Editing an antibody Fv against a bacterial DUF1353 domain-containing protein

Target sequence: MEIRRPILKPYDKDKFELVGEYRHKEIIVPTGYKTNGANVPRIFWSIFPPNSPEYLSATLVHDWLCEQREFQKADEILREMMSELGCSKLKVWIFYTACRIYHKFRYGA

Starting Fv, with the heavy chain (HC) and light chain (LC) each numbered sequentially: VH: QVQLVQSGAEVKKPGSSVKVSCKASGYTPPASLTHWVRQAPGQGLEWIGYIYTRDGSTEYNQKFKDKATITADESTNTAYMELSSLRSEDTAVYYCARYGTSGTYWGQGTLVTVSS VL: DIQMTQSPSTLSASVGDRVTITCSASSSIESVHWYQQKPGKAPKLLIYTTDRLQSGVPARFSGSGSGTEFTLTISSLQPDDFATYYCHQSWNRTNTFGQGTKVEVK

Predicted complex (target, then binder):
């Protein structure tokens, strides 16, 4: 399935608002959702900006699922979407692993 | 899994108001987007509006802007829709629906009957 | 204020038939969603974002279209498919359903 790009507008530095509803499979990110792509641990932000156009669709959905407290699903979908978007295997592994460890440790999830 | 349970059927007189509740059970996220949809007997679906509890924002179908008021109580994980100035044309089954991570969840429906 | 008009309003069909339902929007929209509803039950999502099959929905259902014209197709109608179908748009924060298409036994 082709990963569609979301339509976002900036509303603050590194913060975006979703202009139109974004759907990925059964996951629905509502219009007006505000995100900075930021459930990747901050230590990686200087190397892998959370709002990079390369994987922004993936981090949008990930933020939404994390807000819904579906952390394991969020991390798995992040890996899936980043891979489908053509991100390097190393980048995908780093994002997935960092998020998985953080969520497991911080939330038991 | 989220399960949406709506309040029971209501019979109301014209000119009165009714408040329908929609309570989510299961894991309760800090923010939710709850839609309200109605279906008059033998008729199609009409979207009424939604509330997004993260910032309290609402949107309404223009037809219902002066008829319906949608609110939410995050502490009880319950959304509400109040219908004012009821008329017989407002007789319908009213559904709540929420966005989920595995699809859209729908309540069982609440029949509101407006008759003298 | 986007209006969604479905055709036909009622469709008589037999098991095995190919069924096509159309949905016309009053102005250009990005996508539509399709729901199935049986009497006494809440609607069930079949197709989202015009052509994407919802999980657990049989492959005989498909969707297509763009701009103002969208279609739902059932390639070989099954007994479970006699129901009412709605198109739905949710772009621009507002939502609109089509008036519905009832698929009934010929």
């Amino acid at each position: 399935m082709e990963i569609r790009r979301p339509i976002l507008k900036p509303y603050d530095k590194d913060k975006f608002e979703l202009v139109g509803e974004y759907r990925h499979k059964e996951i629905i990110v509502p219009t007006g959702y505000k995100t900075n792509g930021a459930n990747v641990p901050r230590i990686f932000w200087s190397i892998f900006p959370p709002n990079s156009p390369e994987y922004l669709s993936a981090t949008l959905v990930h933020d939404w699922l994390c807000e819904q407290r579906e952390f394991q699903k969020a991390d798995e979908i992040l890996r899936e979407m980043m891979s489908e978007l053509g991100c390097s295997k190393l980048k995908v592994w780093i994002f997935y692993t960092a998020c998985r460890i953080y969520h497991k440790f911080r939330y038991g999830a | 899994q989220v399960q949406l349970v709506q309040s029971g059927a209501e019979v109301k007189k014209p000119g009165s108001s009714v408040k329908v509740s929609c309570k989510a059970s299961g894991y309760t996220p800090p923010a939710s987007l709850t839609h309200w949809v109605r279906q008059a007997p033998g008729q199609g679906l009409e979207w009424i509006g939604y509330i997004y509890t993260r910032d309290g924002s609402t949107e309404y179908n223009q037809k219902f802007k002066d008829k319906a008021t949608i609110t939410a109580d995050e502490s009880t994980n319950t959304a509400y829709m109040e219908l004012s100035s009821l008329r017989s044309e407002d007789t319908a089954v009213y559904y709540c629906a929420r966005y989920g991570t595995s699809g859209t969840y729908w309540g069982q429906g609440t029949l509101v009957t407006v008759s003298s | 204020d986007i209006q969604m008009t479905q055709s036909p309003s009622t469709l008589s069909a037999s098991v095995g038939d190919r069924v096509t339902i159309t949905c016309s929007a009053s102005s250009s929209i990005e996508s539509v969603h399709w729901y199935q509803q049986k009497p006494g039950k809440a609607p069930k999502l079949l197709i989202y974002t015009t052509d994407r099959l919802q999980s657990g929905v049989p492959a005989r259902f498909s969707g297509s279209g763009s701009g103002t014209e969208f279609t739902l197709t059932i390639s070989s109608l099954q007994p479970d498919d006699f129901a009412t179908y709605y198109c739905h748009q949710s772009w621009n924060r507002t939502n609109t359903f089509g008036q519905g298409t009832k698929v009934e036994v010929k």

All structures and changes in binding described here were predicted, and none was measured.

The HC S102G candidate was set against the parent sequence, and its predicted binding was inferior. HC S102, in CDR-H3, had only grazed target E26 and K73, and with glycine there the complex could not be placed reliably. Such light contacts hardly explained the loss, though glycine may have made the loop too flexible.

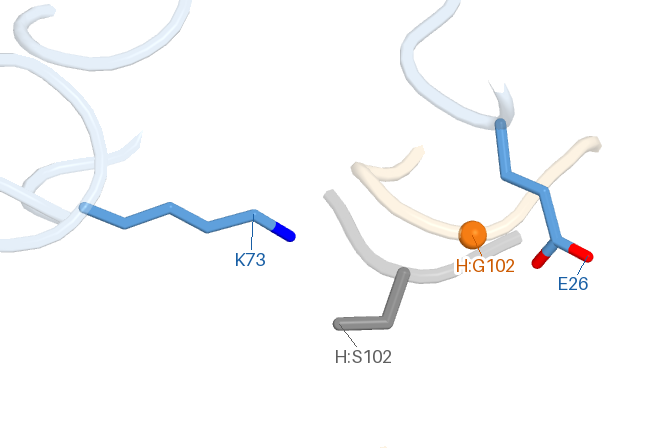
HC S102G near target E26 and K73, with the old side chain in gray, the new one in orange and target residues in blue. Only one of the repeated predictions is pictured each time, with dashes for its possible hydrogen bonds; the description keeps to bonds found in a majority of the models.

HC R54Y came out about level with the parent sequence in the prediction. In CDR-H2, the arginine had formed a salt bridge with target E67, hydrogen-bonded to the backbone of target K34 and rested against target Y33. Tyrosine only brushed E67, which also lost its contact with HC A31 and its hydrogen bond with HC Y52. The contacts did not explain why these losses cost so little, and the edit was not kept.

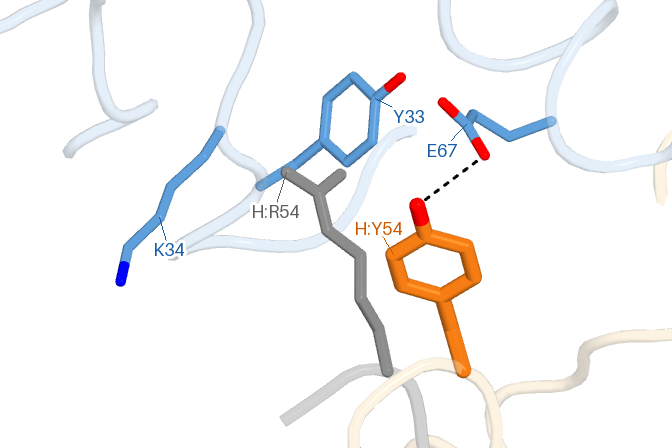
HC R54Y with target Y33, K34 and E67.

The computed verdict on HC R54Q together with HC S102K was reduced binding. Glutamine removed the charge that had paired with target E67, while lysine put a long, positive side chain near target E26 and K73. No dependable pose emerged, and neither edit could be blamed alone.

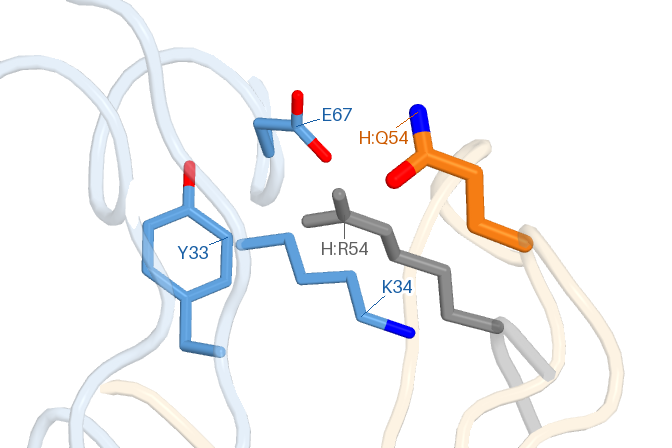
HC R54Q with target Y33, K34 and E67.

Set against the parent sequence, HC G100P with HC G103F showed far inferior predicted binding. Both CDR-H3 glycines had lain lightly against the target, HC G100 along E26, I27 and I28, and HC G103 beside E26. The candidate had no trustworthy pose. Proline restricts the backbone and phenylalanine needs room, so either might have disturbed a loop running this close to the target.

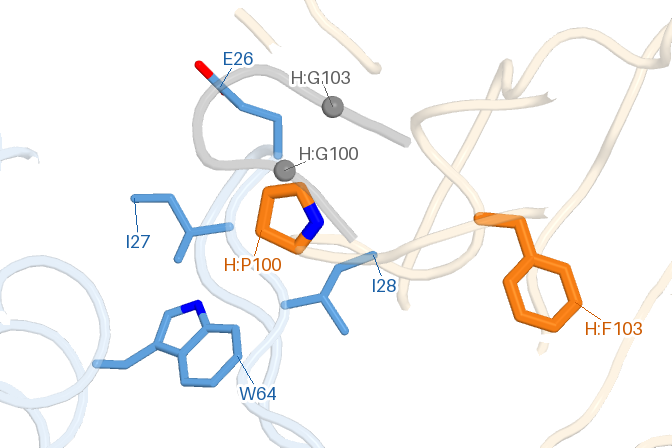
HC G100P and HC G103F laid onto the parent pose, with target E26, I27, I28 and W64.

HC P30I was predicted to finish ahead of the parent sequence. The CDR-H1 proline had sat against target E67 and R69. Isoleucine kept those contacts and added a backbone-to-backbone hydrogen bond with E67, plausibly because it has the amide hydrogen that proline lacks. The backbone of HC T28 also bonded to target R69, HC Y52 settled against target E67, and HC D55 reached target K34. HC Y27 lost touch with R69, and HC T101 lost its hydrogen bond to target E70. This candidate became the parent sequence.

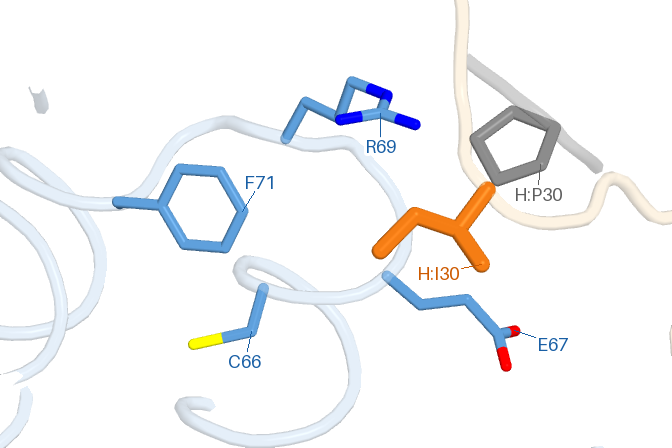
HC P30I with target C66, E67, R69 and F71.

For LC Y48E, the modelled verdict was essentially unchanged binding. This framework tyrosine had leaned on target R23 and K25 and hydrogen-bonded to the K25 backbone. Glutamate paired with neither positive residue and lay against target I28 instead. HC I30 gained contact with target F71 and Y107, but the backbones of HC G100 and HC T101 lost hydrogen bonds to target I28 and K73, respectively. Gains and losses seemed to cancel, and the tyrosine stayed.

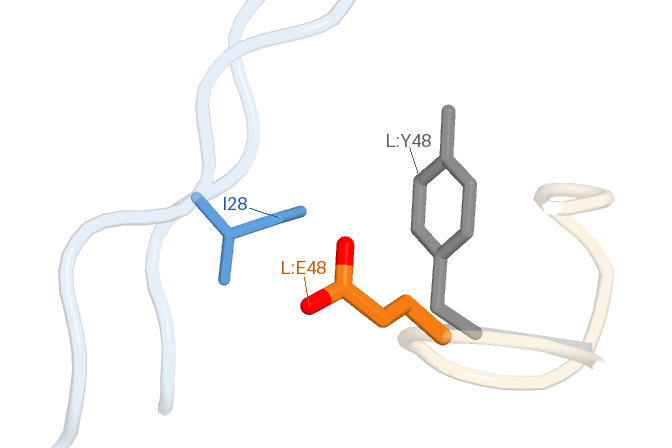
LC Y48E with target I28, the old binder laid onto the new pose.

When the HC P29F candidate was compared with the parent sequence, its computed binding was far inferior. The proline had rested against target Q68, and phenylalanine left the binding arrangement unresolved. The larger ring may not have fitted, or CDR-H1 may have relied on proline to hold its shape.

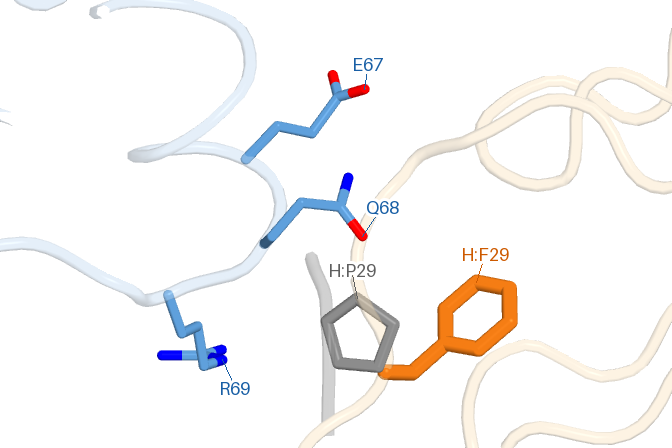
HC P29F laid onto the parent pose, with target E67, Q68 and R69.

HC Y99W fell far behind the parent sequence in the prediction. The CDR-H3 tyrosine had fitted against target E21, I28 and P30. With tryptophan no reliable complex was obtained, which suggested that this site could not take a larger, less polar ring.

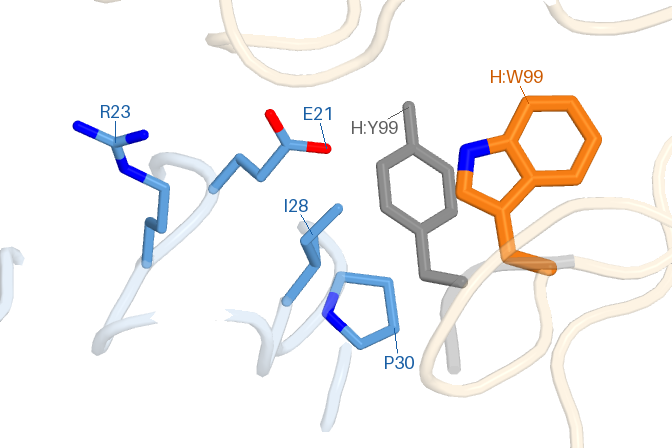
HC Y99W with target E21, R23, I28 and P30.

The predicted verdict on HC L33Y combined with LC N95D was greatly reduced binding. HC L33, in CDR-H1, had made a nonpolar contact with target P30, and LC N95, in CDR-L3, had skimmed target T31. The candidate could not be positioned with any certainty. Added bulk at the first site or new charge at the second could have been responsible.

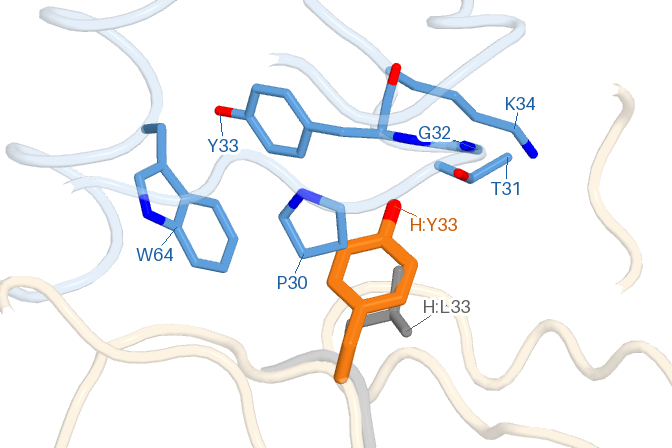
HC L33Y with the target stretch from P30 to K34, and W64.

The candidate carrying HC P29R and HC A31P was set against the parent sequence, and its modelled binding was far inferior. HC P29 had contacted target Q68, while HC A31 had touched target E67 and hydrogen-bonded to Q68 through its backbone. No credible pose remained. Moving proline from one position to the other may have reshaped CDR-H1 and removed a backbone donor, but the effects could not be separated.

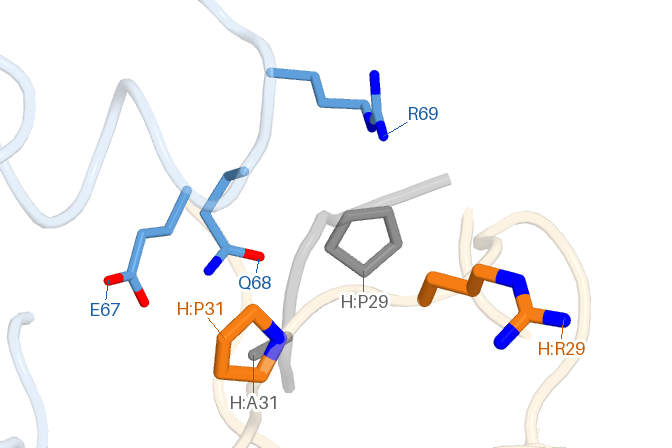
HC P29R and HC A31P with target E67, Q68 and R69.

HC Y99F was predicted to land far behind the parent sequence. Although only a hydroxyl was removed, phenylalanine held none of the tyrosine's contacts with target E21, I28 and P30 steadily. HC G100 lost its backbone bond to target I28, and HC A31 and HC Y52 no longer pressed against target E67. New hydrogen bonds from HC S57 to target K34 and from HC T101 to target W64 did not compensate. Since tryptophan had also fared badly, the position seemed to prefer a side chain with a polar tip.

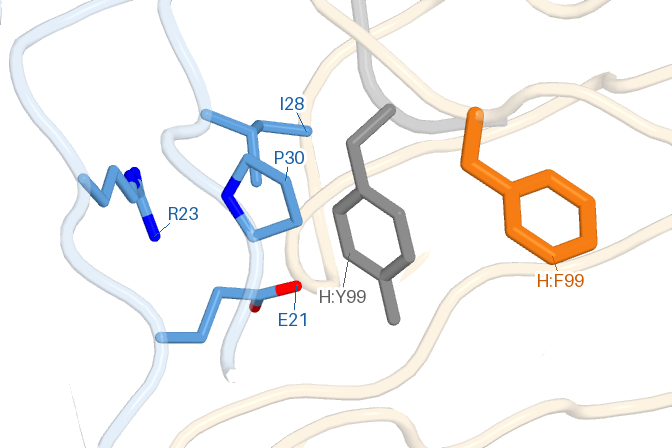
HC Y99F with target E21, R23, I28 and P30.

The computed verdict on HC R54K was roughly unchanged binding. Lysine reproduced the arginine's salt bridge with target E67 and its hydrogen bond to the target K34 backbone. HC Y27 gained contact with target Q68, while LC S55 lost contact with target E26. Tyrosine had been tolerated here too, so the charge did not appear essential. Arginine was retained.

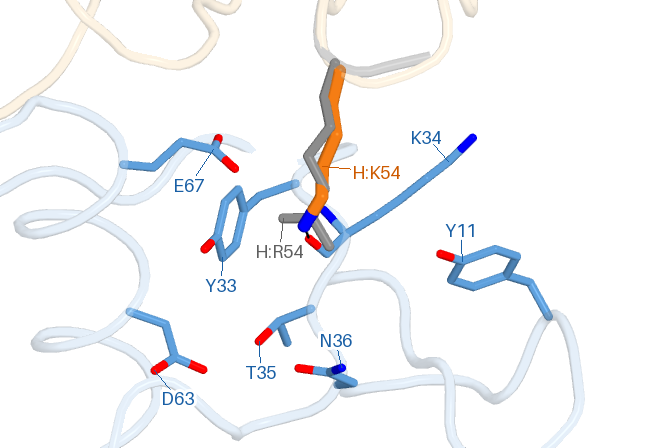
HC R54K among target residues including Y33, K34 and E67.

Against the parent sequence, the LC R52Y candidate had superior predicted binding. The CDR-L2 arginine had hydrogen-bonded to the backbone of target E2 but sat close to the like charge of target R4. Tyrosine lay instead against target R23, K25 and E26. The gain probably came from relieving repulsion and offering a neutral ring to those long side chains. HC I30 also reached target F71 and HC L33 reached target G32, although HC Y99 left target E21 and HC G100 lost its backbone bond to target I28. The edit was carried into the parent sequence.

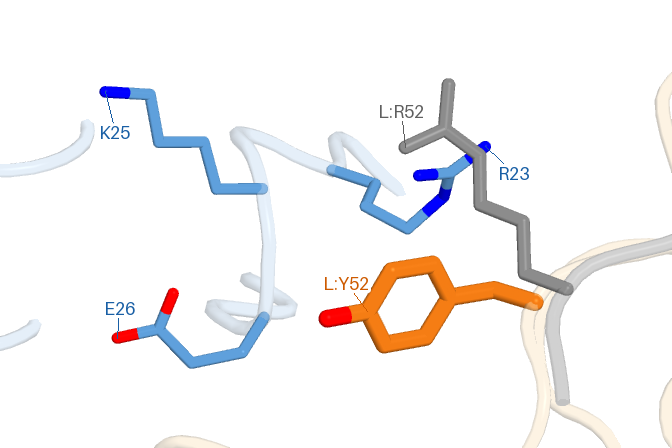
LC R52Y with target R23, K25 and E26, the old binder laid onto the new pose.

LC N92E came out about even with the parent sequence in the model. In CDR-L3, asparagine had hydrogen-bonded to target K9 and lain against target V19, backbone bonded to backbone. Glutamate formed no salt bridge with K9 and only grazed target T31. New contacts from LC Y48 to target E26 and from LC T49 to target I28 may have offset this, though HC R54 and HC S102 also lost hydrogen bonds to the target backbone. The edit was left out.

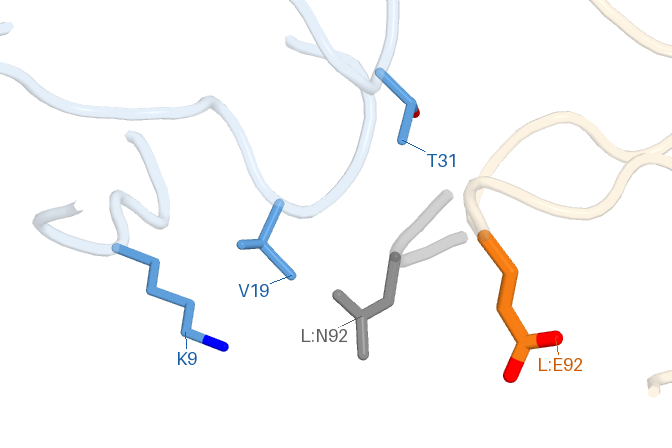
LC N92E with target K9, V19 and T31.

The predicted verdict on HC Y99D with HC S102R was improved binding. By then HC Y99 lay against target P30 and W64. Aspartate kept the P30 contact, while HC T101 moved against W64 and hydrogen-bonded to target E70. HC S102 had bonded to the backbone of target E26, whereas arginine stretched along target E26 and I27 and formed a salt bridge with E70, despite the nearby positive charge of target K73. Aspartate fitted the apparent preference for a polar tip at HC 99, and the salt bridge plausibly helped, but neither edit was tested alone. Both were kept.

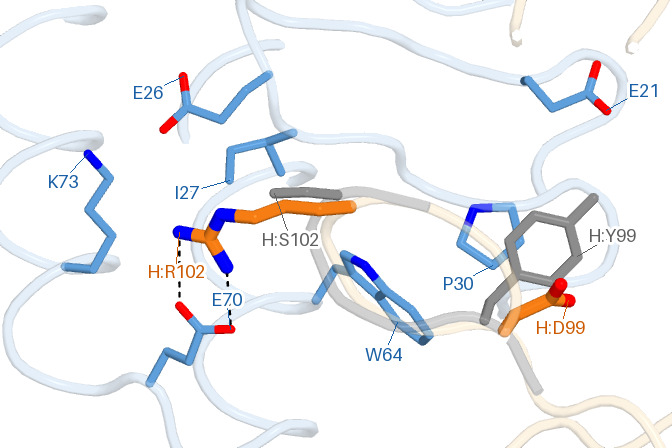
HC Y99D and HC S102R with target E21, E26, I27, P30, W64, E70 and K73.

The best design carried HC P30I, HC Y99D, HC S102R and LC R52Y. Its predicted binding was far better than that of the starting Fv, and its interface was modelled with confidence.

Final sequence: VH: QVQLVQSGAEVKKPGSSVKVSCKASGYTPIASLTHWVRQAPGQGLEWIGYIYTRDGSTEYNQKFKDKATITADESTNTAYMELSSLRSEDTAVYYCARDGTRGTYWGQGTLVTVSS VL: DIQMTQSPSTLSASVGDRVTITCSASSSIESVHWYQQKPGKAPKLLIYTTDYLQSGVPARFSGSGSGTEFTLTISSLQPDDFATYYCHQSWNRTNTFGQGTKVEVK

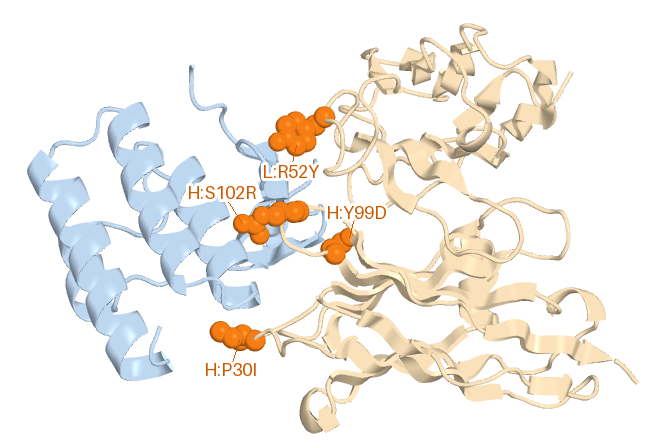
The whole final complex, with the target in pale blue, the binder in pale orange and side chains that differ from the start as orange spheres.

Taken together, the predictions favored a CDR-H1 that bonded through its backbone to target E67, Q68 and R69, with proline at HC 29 and a nonpolar residue with a free backbone amide at HC 30. CDR-H2 met target K34 and E67, with some latitude at HC 54. In CDR-H3, they favored a small polar residue at HC 99 paired with arginine at HC 102, while HC T101 lay against target W64 and bonded to E70. On the light chain, a neutral aromatic at LC 52 suited target R23, K25 and E26. LC W91 covered target I7, V19 and G20, and LC R93 paired with target E17, though neither position was varied.

The predictions disfavored phenylalanine at HC 29, phenylalanine or tryptophan at HC 99, and glycine at HC 102. Replacing both CDR-H3 glycines, shifting the CDR-H1 proline, and the pairs HC L33Y with LC N95D and HC R54Q with HC S102K also lowered predicted binding. Glutamate at LC 48 or LC 92 brought no computed gain, even with positive target residues nearby.